# Fitting a nanobody to a helical face of a DUF4398 protein

The surface this nanobody covered was a stretch of helices, with alanines and other nonpolar side chains in the middle and polar, often acidic ones around them. It belongs to a DUF4398 domain-containing protein from Acinetobacter dispersus.

Target sequence: MEFQVKKAVILTLIFFLIGCHNSELKRLNNDLKNLEQKEQELAKEAEKAVENCDNAVQKFKDEEKQNKDNAQEFAKAAAEICQSSVDYKEKQLEVAEKILLVQVEIIAEESKGK

Starting nanobody: QVQLQESGGGLVQAGGSLRLSCAASGSISPRSLTTWYRQAPGKQREWVATMYSGGGGIYASSVEGRFTLSRDNAKNTVYLQMNSLKPEDTAVYYCNLSLGGEEYWGQGTQVTVSS

The two are predicted to dock like this:
Amino acid sequence: MEFQVKKAVILTLIFFLIGCHNSELKRLNNDLKNLEQKEQELAKEAEKAVENCDNAVQKFKDEEKQNKDNAQEFAKAAAEICQSSVDYKEKQLEVAEKILLVQVEIIAEESKGK
Amino acid sequence: QVQLQESGGGLVQAGGSLRLSCAASGSISPRSLTTWYRQAPGKQREWVATMYSGGGGIYASSVEGRFTLSRDNAKNTVYLQMNSLKPEDTAVYYCNLSLGGEEYWGQGTQVTVSS
Repeated sequence: MEFQVKKAVILTLIFFLIGCHNSELKRLNNDLKNLEQKEQELAKEAEKAVENCDNAVQKFKDEEKQNKDNAQEFAKAAAEICQSSVDYKEKQLEVAEKILLVQVEIIAEESKGK
Repeated sequence: QVQLQESGGGLVQAGGSLRLSCAASGSISPRSLTTWYRQAPGKQREWVATMYSGGGGIYASSVEGRFTLSRDNAKNTVYLQMNSLKPEDTAVYYCNLSLGGEEYWGQGTQVTVSS
């Protein structure tokens, strides 16, 4: 009687732990998928921001050639626009780091199943 | 409140090099814009270069290719490396930091380039 109850309790605990493990892997894989989508969206925005920066720098160069007195205003505007491209690059690096961390967590969680 | 301390000026022969430093007190956003200006005696202040974060810069055509901006984030310091110096580069160089509409100025450092 007690042996069968202890065996049933042990099997119930093992089944619960397997369910928690599978649920954690599903969460981690979902997190990875969301981060990869964010990475792709950031790459698109970063490309646009680089184009805007390049255009602003070219406008500064054109204005400097025509009238050096206005160059400072266009250089500052270009620097502010180009700051946005650096901001997106930094966000891309942050997301890439998070992706690596989640990938490590997935590997570690898979090792528990072995 | 941010305070800027400039250094690295001096007397140098034409063709020589100097590195100016602009050290900021306190914690400054890396997204701040750092601008170098210069003012020769009897002339209006002239924009030289503006740095945005990540080490990218926009340079006046008179210094492009000779001057290079850089940053050491651990030291809150922006550098202006000045190579191939010419007598017309002689001026007091000022560091300006712009963040969210606030501007901060250094005291200036003298650069003198002899022919």

None of these binders was made or assayed, so every structure and outcome is a computed prediction. In each trial, a script applied swaps to the best nanobody so far, called the reference. Residues are numbered sequentially along each chain, without an antibody numbering scheme.

## Trial 1: R31H, G54N, I58L

With R31H, G54N and I58L, the design ranked higher than the start and became the reference. In CDR1, His31 traded arginine's salt bridges with target Asp87 and Glu90 for a hydrogen bond to Asp87. In CDR2, Asn54 reached target Val86, while Leu58 kept target Phe60 and Ala75, left Ala78 and Ala79, and picked up Val57. Covering the valines may have offset the lost charge pairs, though no swap was tried alone.

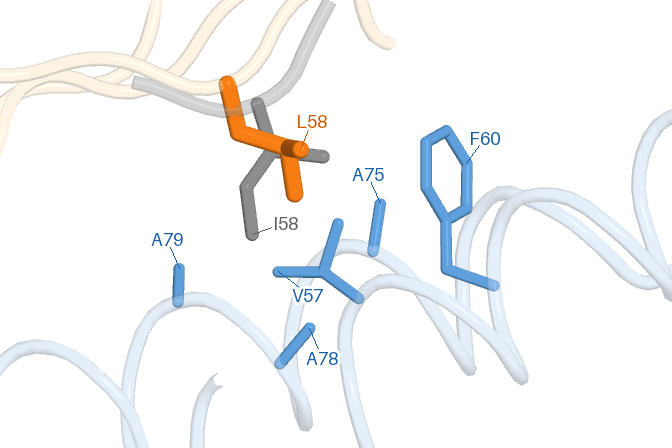
I58L beside target Val57, Phe60 and Ala75, with the old side chain gray, the new one orange and target residues blue. These views use one predicted model apiece and draw its polar contacts as dashes; a bond that most other predictions lack is treated as absent in the text.

## Trial 2: S53T, N54F

S53T and N54F made the nanobody far less likely to bind, by the model. Its Ser53 had hydrogen-bonded to target Gln83 through both backbone and side chain, whereas the branched threonine rested against target Val86. The binder's Phe54 gave up asparagine's contact with that valine and only grazed target Glu90. Losing the Gln83 bonds was a plausible cost.

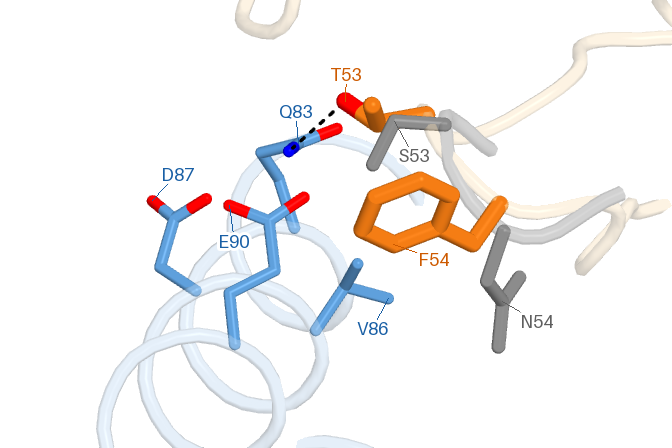
S53T and N54F near target Gln83, Val86, Asp87 and Glu90.

## Trial 3: L33Y, G56Q

The pair L33Y and G56Q left the ranking about level, and the reference stayed. Binder Leu33 had lain across target Ala79, Glu80 and Gln83, but tyrosine met only Gln83. Binder position 56 found no lasting partner before or after. Elsewhere, the nanobody gained contacts with target Gln83 and lost one with Ala75, perhaps an even trade.

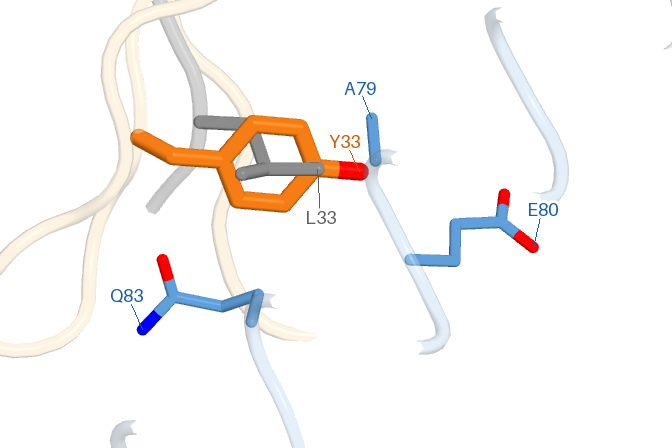
L33Y with target Ala79, Glu80 and Gln83.

## Trial 4: H31L, L33H, S53Y

Together, H31L, L33H and S53Y ranked far lower. The model could not place this nanobody confidently, so its new contacts were unknown. Leucine cannot reproduce the hydrogen bond from binder His31 to target Asp87, and tyrosine may have been too large for the spot where binder Ser53 met target Gln83.

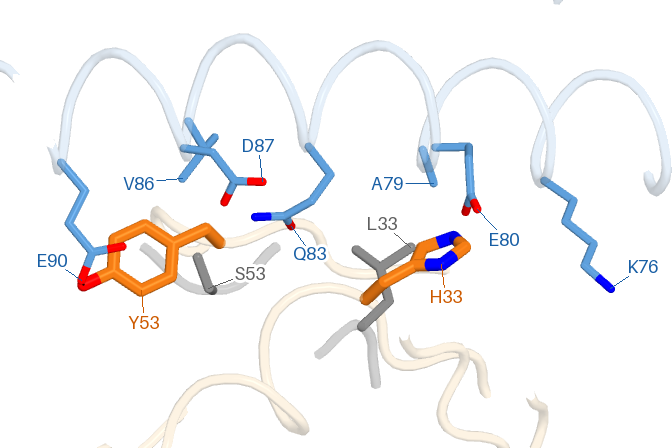
L33H and S53Y among target Ala79, Glu80, Gln83 and Val86.

## Trial 5: P30E, L33Q

The variant carrying P30E and L33Q was less likely to bind, by the model. Binder Gln33 hydrogen-bonded to target Gln83 and the Ala79 backbone, but lacked leucine's packing against Ala79 and Glu80. The nanobody's His31 also let go of target Asp87, although its Ser53 gained a bond to target Glu90. Binder Glu30, like the proline, had no stable contact, and its charge may have been unwelcome near an acidic surface.

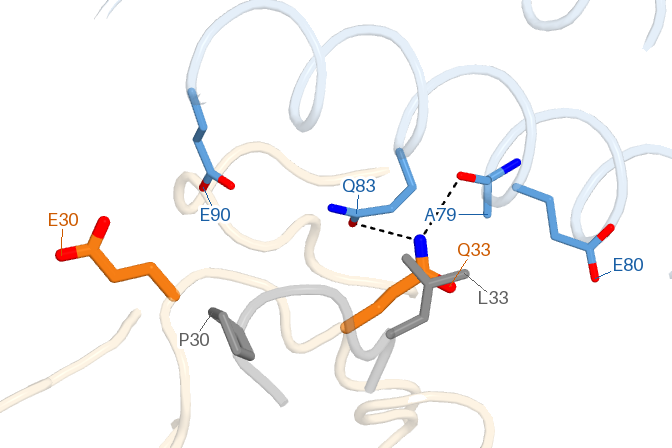
L33Q and P30E alongside target Ala79, Glu80, Gln83 and Glu90.

## Trial 6: S53M, N54F, L58W

S53M, N54F and L58W dropped the design far down the ranking. No reliable binding geometry emerged. All three enlarged CDR2 side chains, including the leucine that had fitted against target Val57, Phe60 and Ala75. Crowding was one possible cause, and losing the serine hydroxyl that bonded to target Gln83 was another.

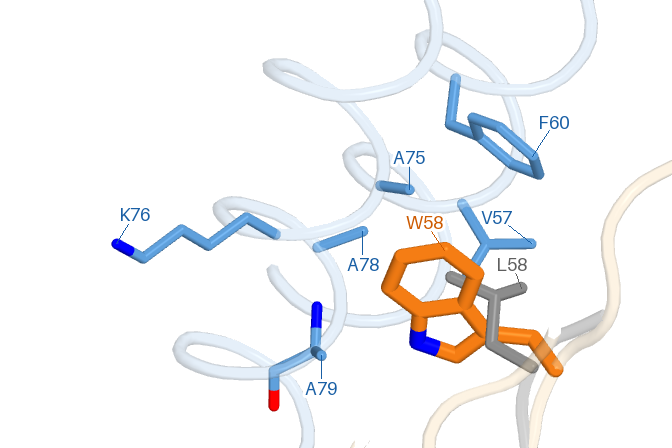
L58W overlaid on the reference pose, near target Val57, Phe60 and Ala75.

## Trial 7: L33P, Y52R, S53M

By the model, binding was much less likely after L33P, Y52R and S53M. The complex was too uncertain to read contacts from. Proline could have strained CDR1, arginine put a charge where binder Tyr52 had covered target Ala79 and Cys82, and methionine again removed the serine hydroxyl.

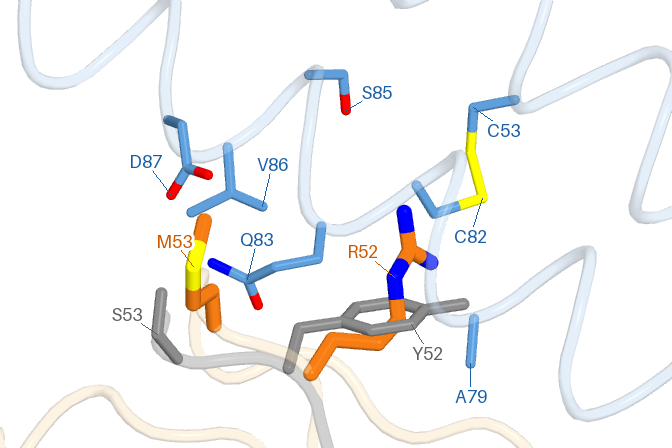
Y52R and S53M laid onto the reference pose, with target Ala79, Cys82 and Gln83.

## Trial 8: L33V, Y52R

L33V with Y52R also ranked far lower. The nanobody again lacked a dependable placement, this time with its Ser53 intact. Valine has less reach than the leucine that had spanned target Ala79, Glu80 and Gln83, and arginine probably suited the nonpolar patch at Ala79 and Cys82 poorly.

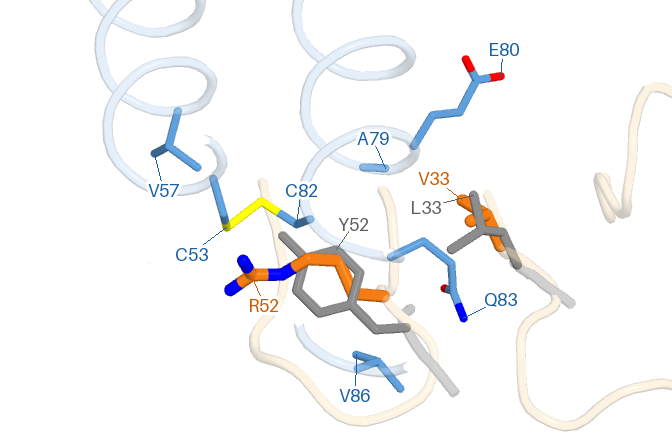
Y52R and L33V beside target Ala79, Glu80, Cys82 and Gln83.

## Trial 9: L33Y, Y52M

L33Y and Y52M gave a design more likely to bind, by the model, and both swaps were carried forward. Binder Met52 kept target Ala79 and Cys82 and added Val57 and Ala78, suggesting that a flexible nonpolar chain fitted this patch better than a ring. Binder Tyr33 lay against target Ala79 and Glu80 and hydrogen-bonded to the glutamate, which leucine's side chain could not do. That bond had been absent in trial 3, so the tyrosine's role seemed to depend on its neighbors.

Elsewhere, the nanobody's His31 gained a hydrogen bond to target Glu90, while its Thr50, Ser53 and Asn54 loosened their contacts.

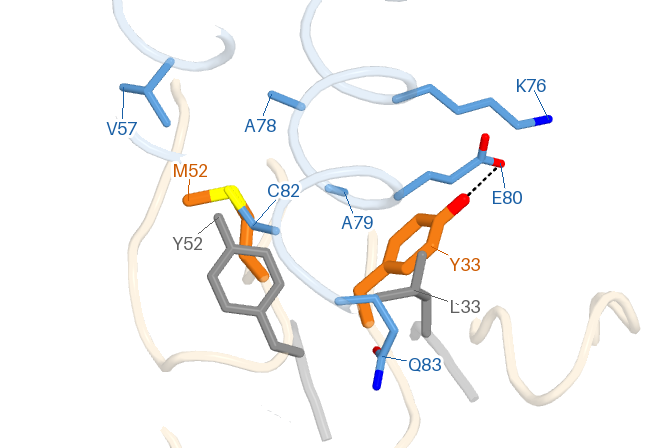
Y52M and L33Y with target Val57, Ala78, Ala79, Glu80 and Cys82.

## Trial 10: Y33F, T50K, S53N

Against the new reference, Y33F, T50K and S53N ranked far lower. Without a trustworthy pose, any explanation was tentative. Phenylalanine lacks the hydroxyl with which tyrosine could bond to target Glu80, and lysine put a long, charged chain where binder Thr50 had skimmed target Ala75 and Ala79.

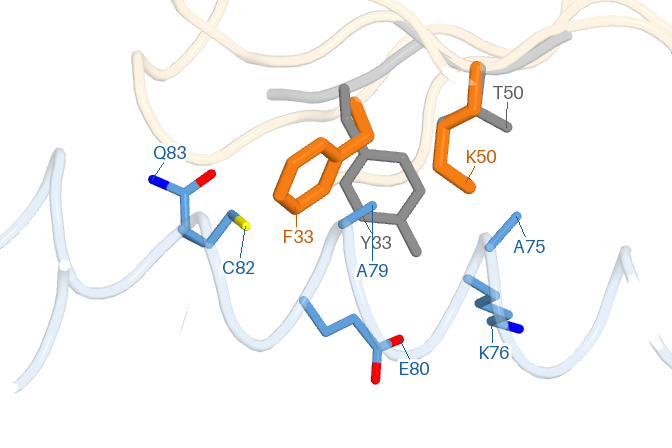
Y33F and T50K on the reference pose, near target Ala75, Ala79 and Glu80.

## Trial 11: P30F, E103I

The model judged the P30F and E103I variant far less likely to bind. Its position on the target was unresolved. In the reference, binder Pro30 had touched target Val86, and Glu103 in CDR3 had formed a salt bridge with target Lys76. Isoleucine cannot make that charge pair, and phenylalanine may have been too bulky for the proline's place.

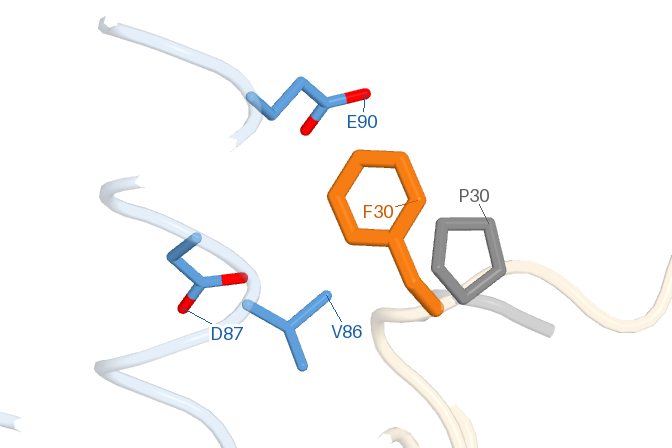
P30F superimposed on the reference pose, beside target Val86, Asp87 and Glu90.

## Trial 12: Y33L, S98D

A far lower ranking followed Y33L and S98D. Binder Leu33 retained target Ala79 but lost Glu80, and the nanobody's Met52 slipped off target Val57 and Ala78. In CDR3, Asp98 formed a salt bridge with target Lys76 where serine had made no regular contact. It also sat near target Glu80, so repulsion may have undercut the new attraction.

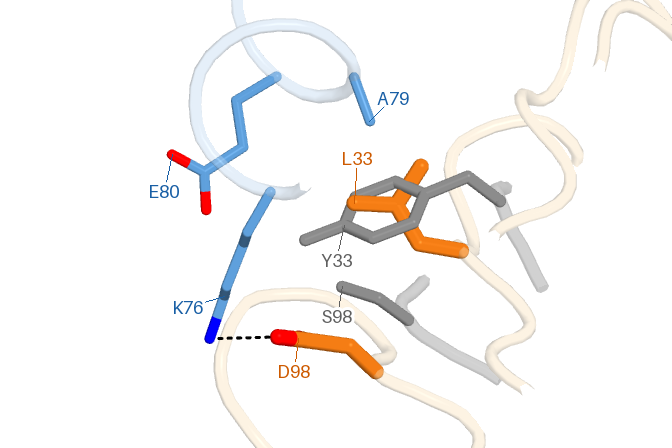
Y33L and S98D with target Lys76, Ala79 and Glu80.

## Trial 13: S32Q, Y33H, T50R

S32Q, Y33H and T50R left the nanobody much less likely to bind, by the model. It could not be positioned with confidence. Its Ser32 had only brushed target Gln83, as its Thr50 had target Ala75 and Ala79, but light contact need not mean spare room. The shorter histidine may also have missed tyrosine's bond to target Glu80.

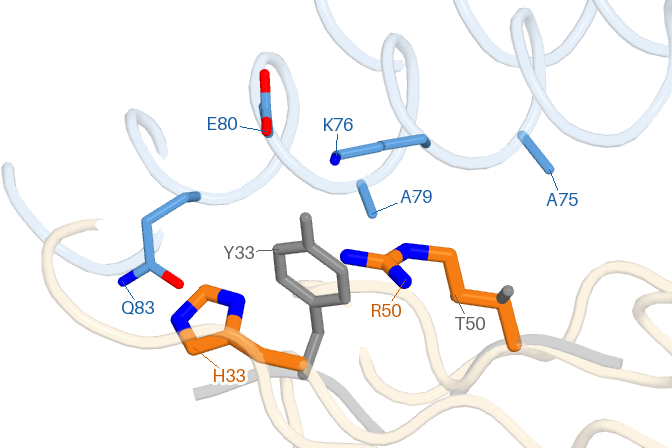
Y33H and T50R placed on the reference pose, near target Ala75, Ala79 and Glu80.

## Trial 14: H31R, Y33L

Restoring two starting residues through H31R and Y33L ranked far lower. Binder Arg31 replaced histidine's hydrogen bond to target Glu90 with salt bridges to Asp87 and Glu90. As in trial 12, however, binder Leu33 held only target Ala79, and binder Met52 lost target Val57 and Ala78. The repetition suggested that the tyrosine helped keep the methionine seated.

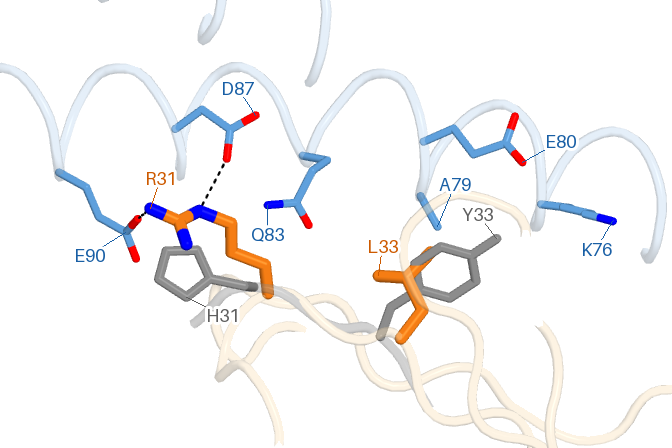
H31R and Y33L among target Ala79, Glu80, Asp87 and Glu90.

## Trial 15: Y33M, Y59N

With Y33M and Y59N, the design ranked lower. Binder Met33 covered target Ala79, Glu80 and Gln83 but lacked tyrosine's hydrogen bond. Binder position 59, once in faint contact with target Phe60 and Glu64, now grazed only Phe60. The nanobody's Met52 again left target Val57 and Ala78, a loss that new contacts elsewhere apparently did not repay.

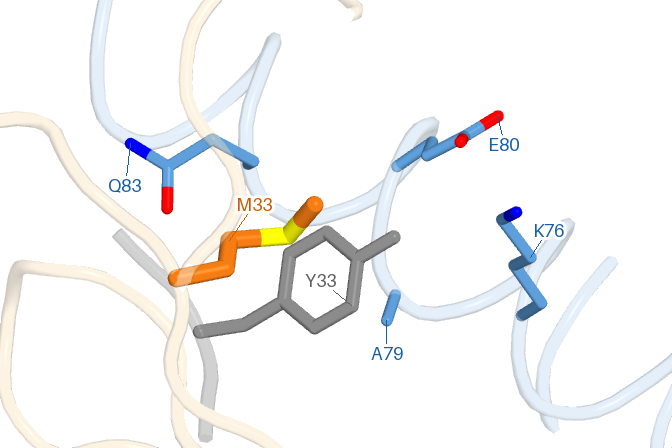
Y33M beside target Lys76, Ala79, Glu80 and Gln83.

## Trial 16: P30S, S98N

P30S and S98N made binding more likely, by the model, and this design became the reference. Binder Ser30 exchanged proline's contact with target Val86 for a hydrogen bond to Glu90, a natural pairing of hydroxyl and carboxylate. The neighboring His31 released that glutamate and settled against target Gln83. Binder position 98 still had no consistent partner, so the visible changes lay in CDR1, though either swap could have contributed.

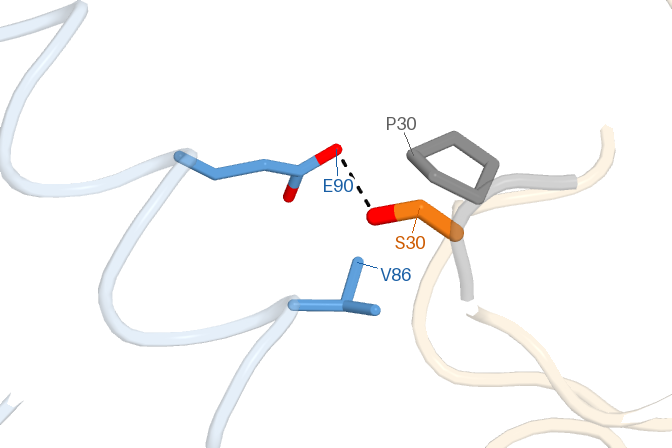
P30S with target Val86 and Glu90.

## Trial 17: S30T, N54D

The combination of S30T and N54D ranked far lower. Binder Thr30 kept the bond to target Glu90 and added contacts with Gln83 and Val86, while binder His31 came away from Gln83. The nanobody's Asp54, like the asparagine before it, hardly met the target. Extra negative charge may have hurt, but the contacts did not explain so large a fall.

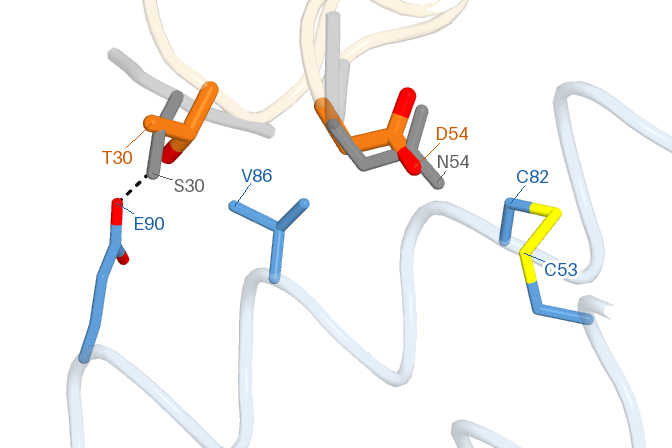
S30T and N54D near target Cys53, Cys82, Val86 and Glu90.

## Trial 18: Y33S, M52F

After Y33S and M52F, the nanobody was far less likely to bind, by the model. Its small Ser33 reached only target Gln83, and its Phe52 traded target Val57 and Ala78 for Gln83 and Val86, much like the starting tyrosine. The whole binder shifted, gaining some contacts but losing the CDR1 hydrogen bonds to target Asp87 and Glu90.

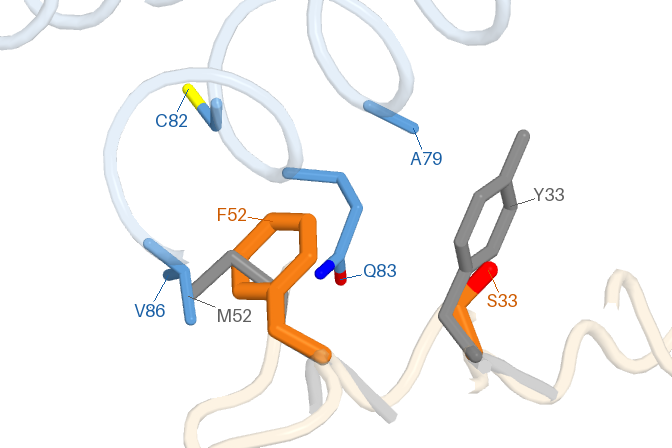
M52F and Y33S with target Ala79, Cys82, Gln83 and Val86, the old binder laid onto the new pose.

## What this target wants from a binder

The best design came from trial 16 and ranked far higher than the start, with moderate confidence in its predicted interface. It carried P30S, R31H, L33Y, Y52M, G54N, I58L and S98N.

Final nanobody: QVQLQESGGGLVQAGGSLRLSCAASGSISSHSYTTWYRQAPGKQREWVATMMSNGGGLYASSVEGRFTLSRDNAKNTVYLQMNSLKPEDTAVYYCNLNLGGEEYWGQGTQVTVSS

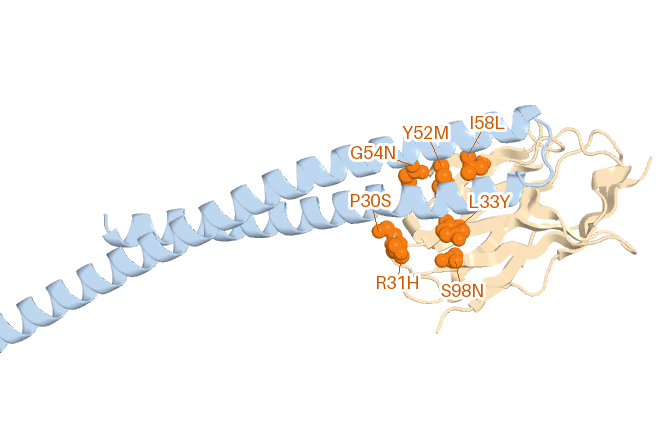
The final complex, with the target pale blue, the binder pale orange and side chains that differ from the start as orange spheres.

The predictions favored nonpolar side chains over the middle of the site. Flexible binder Met52 covered target Val57, Ala78, Ala79 and Cys82, while binder Leu58 and framework Trp47 shared target Phe60 and Ala75.

Along the acidic edge, they favored hydrogen-bond donors: binder Tyr33 for target Glu80, binder His31 for target Asp87, and binder Ser30 for target Glu90. The backbone of framework Ser61 also bonded to target Glu64, though the binder's own Glu64 left a like charge nearby.

Designs fared poorly with lysine or arginine at binder position 50, arginine at 52, larger replacements for Ser53, or added acidic residues. Once Met52 was present, every variant that gave up Tyr33 ranked lower, even those that added salt bridges. Because swaps always came in groups, these patterns describe combinations, and the one the predictions favored was a well-fitted nonpolar center bordered by neutral hydrogen-bond donors.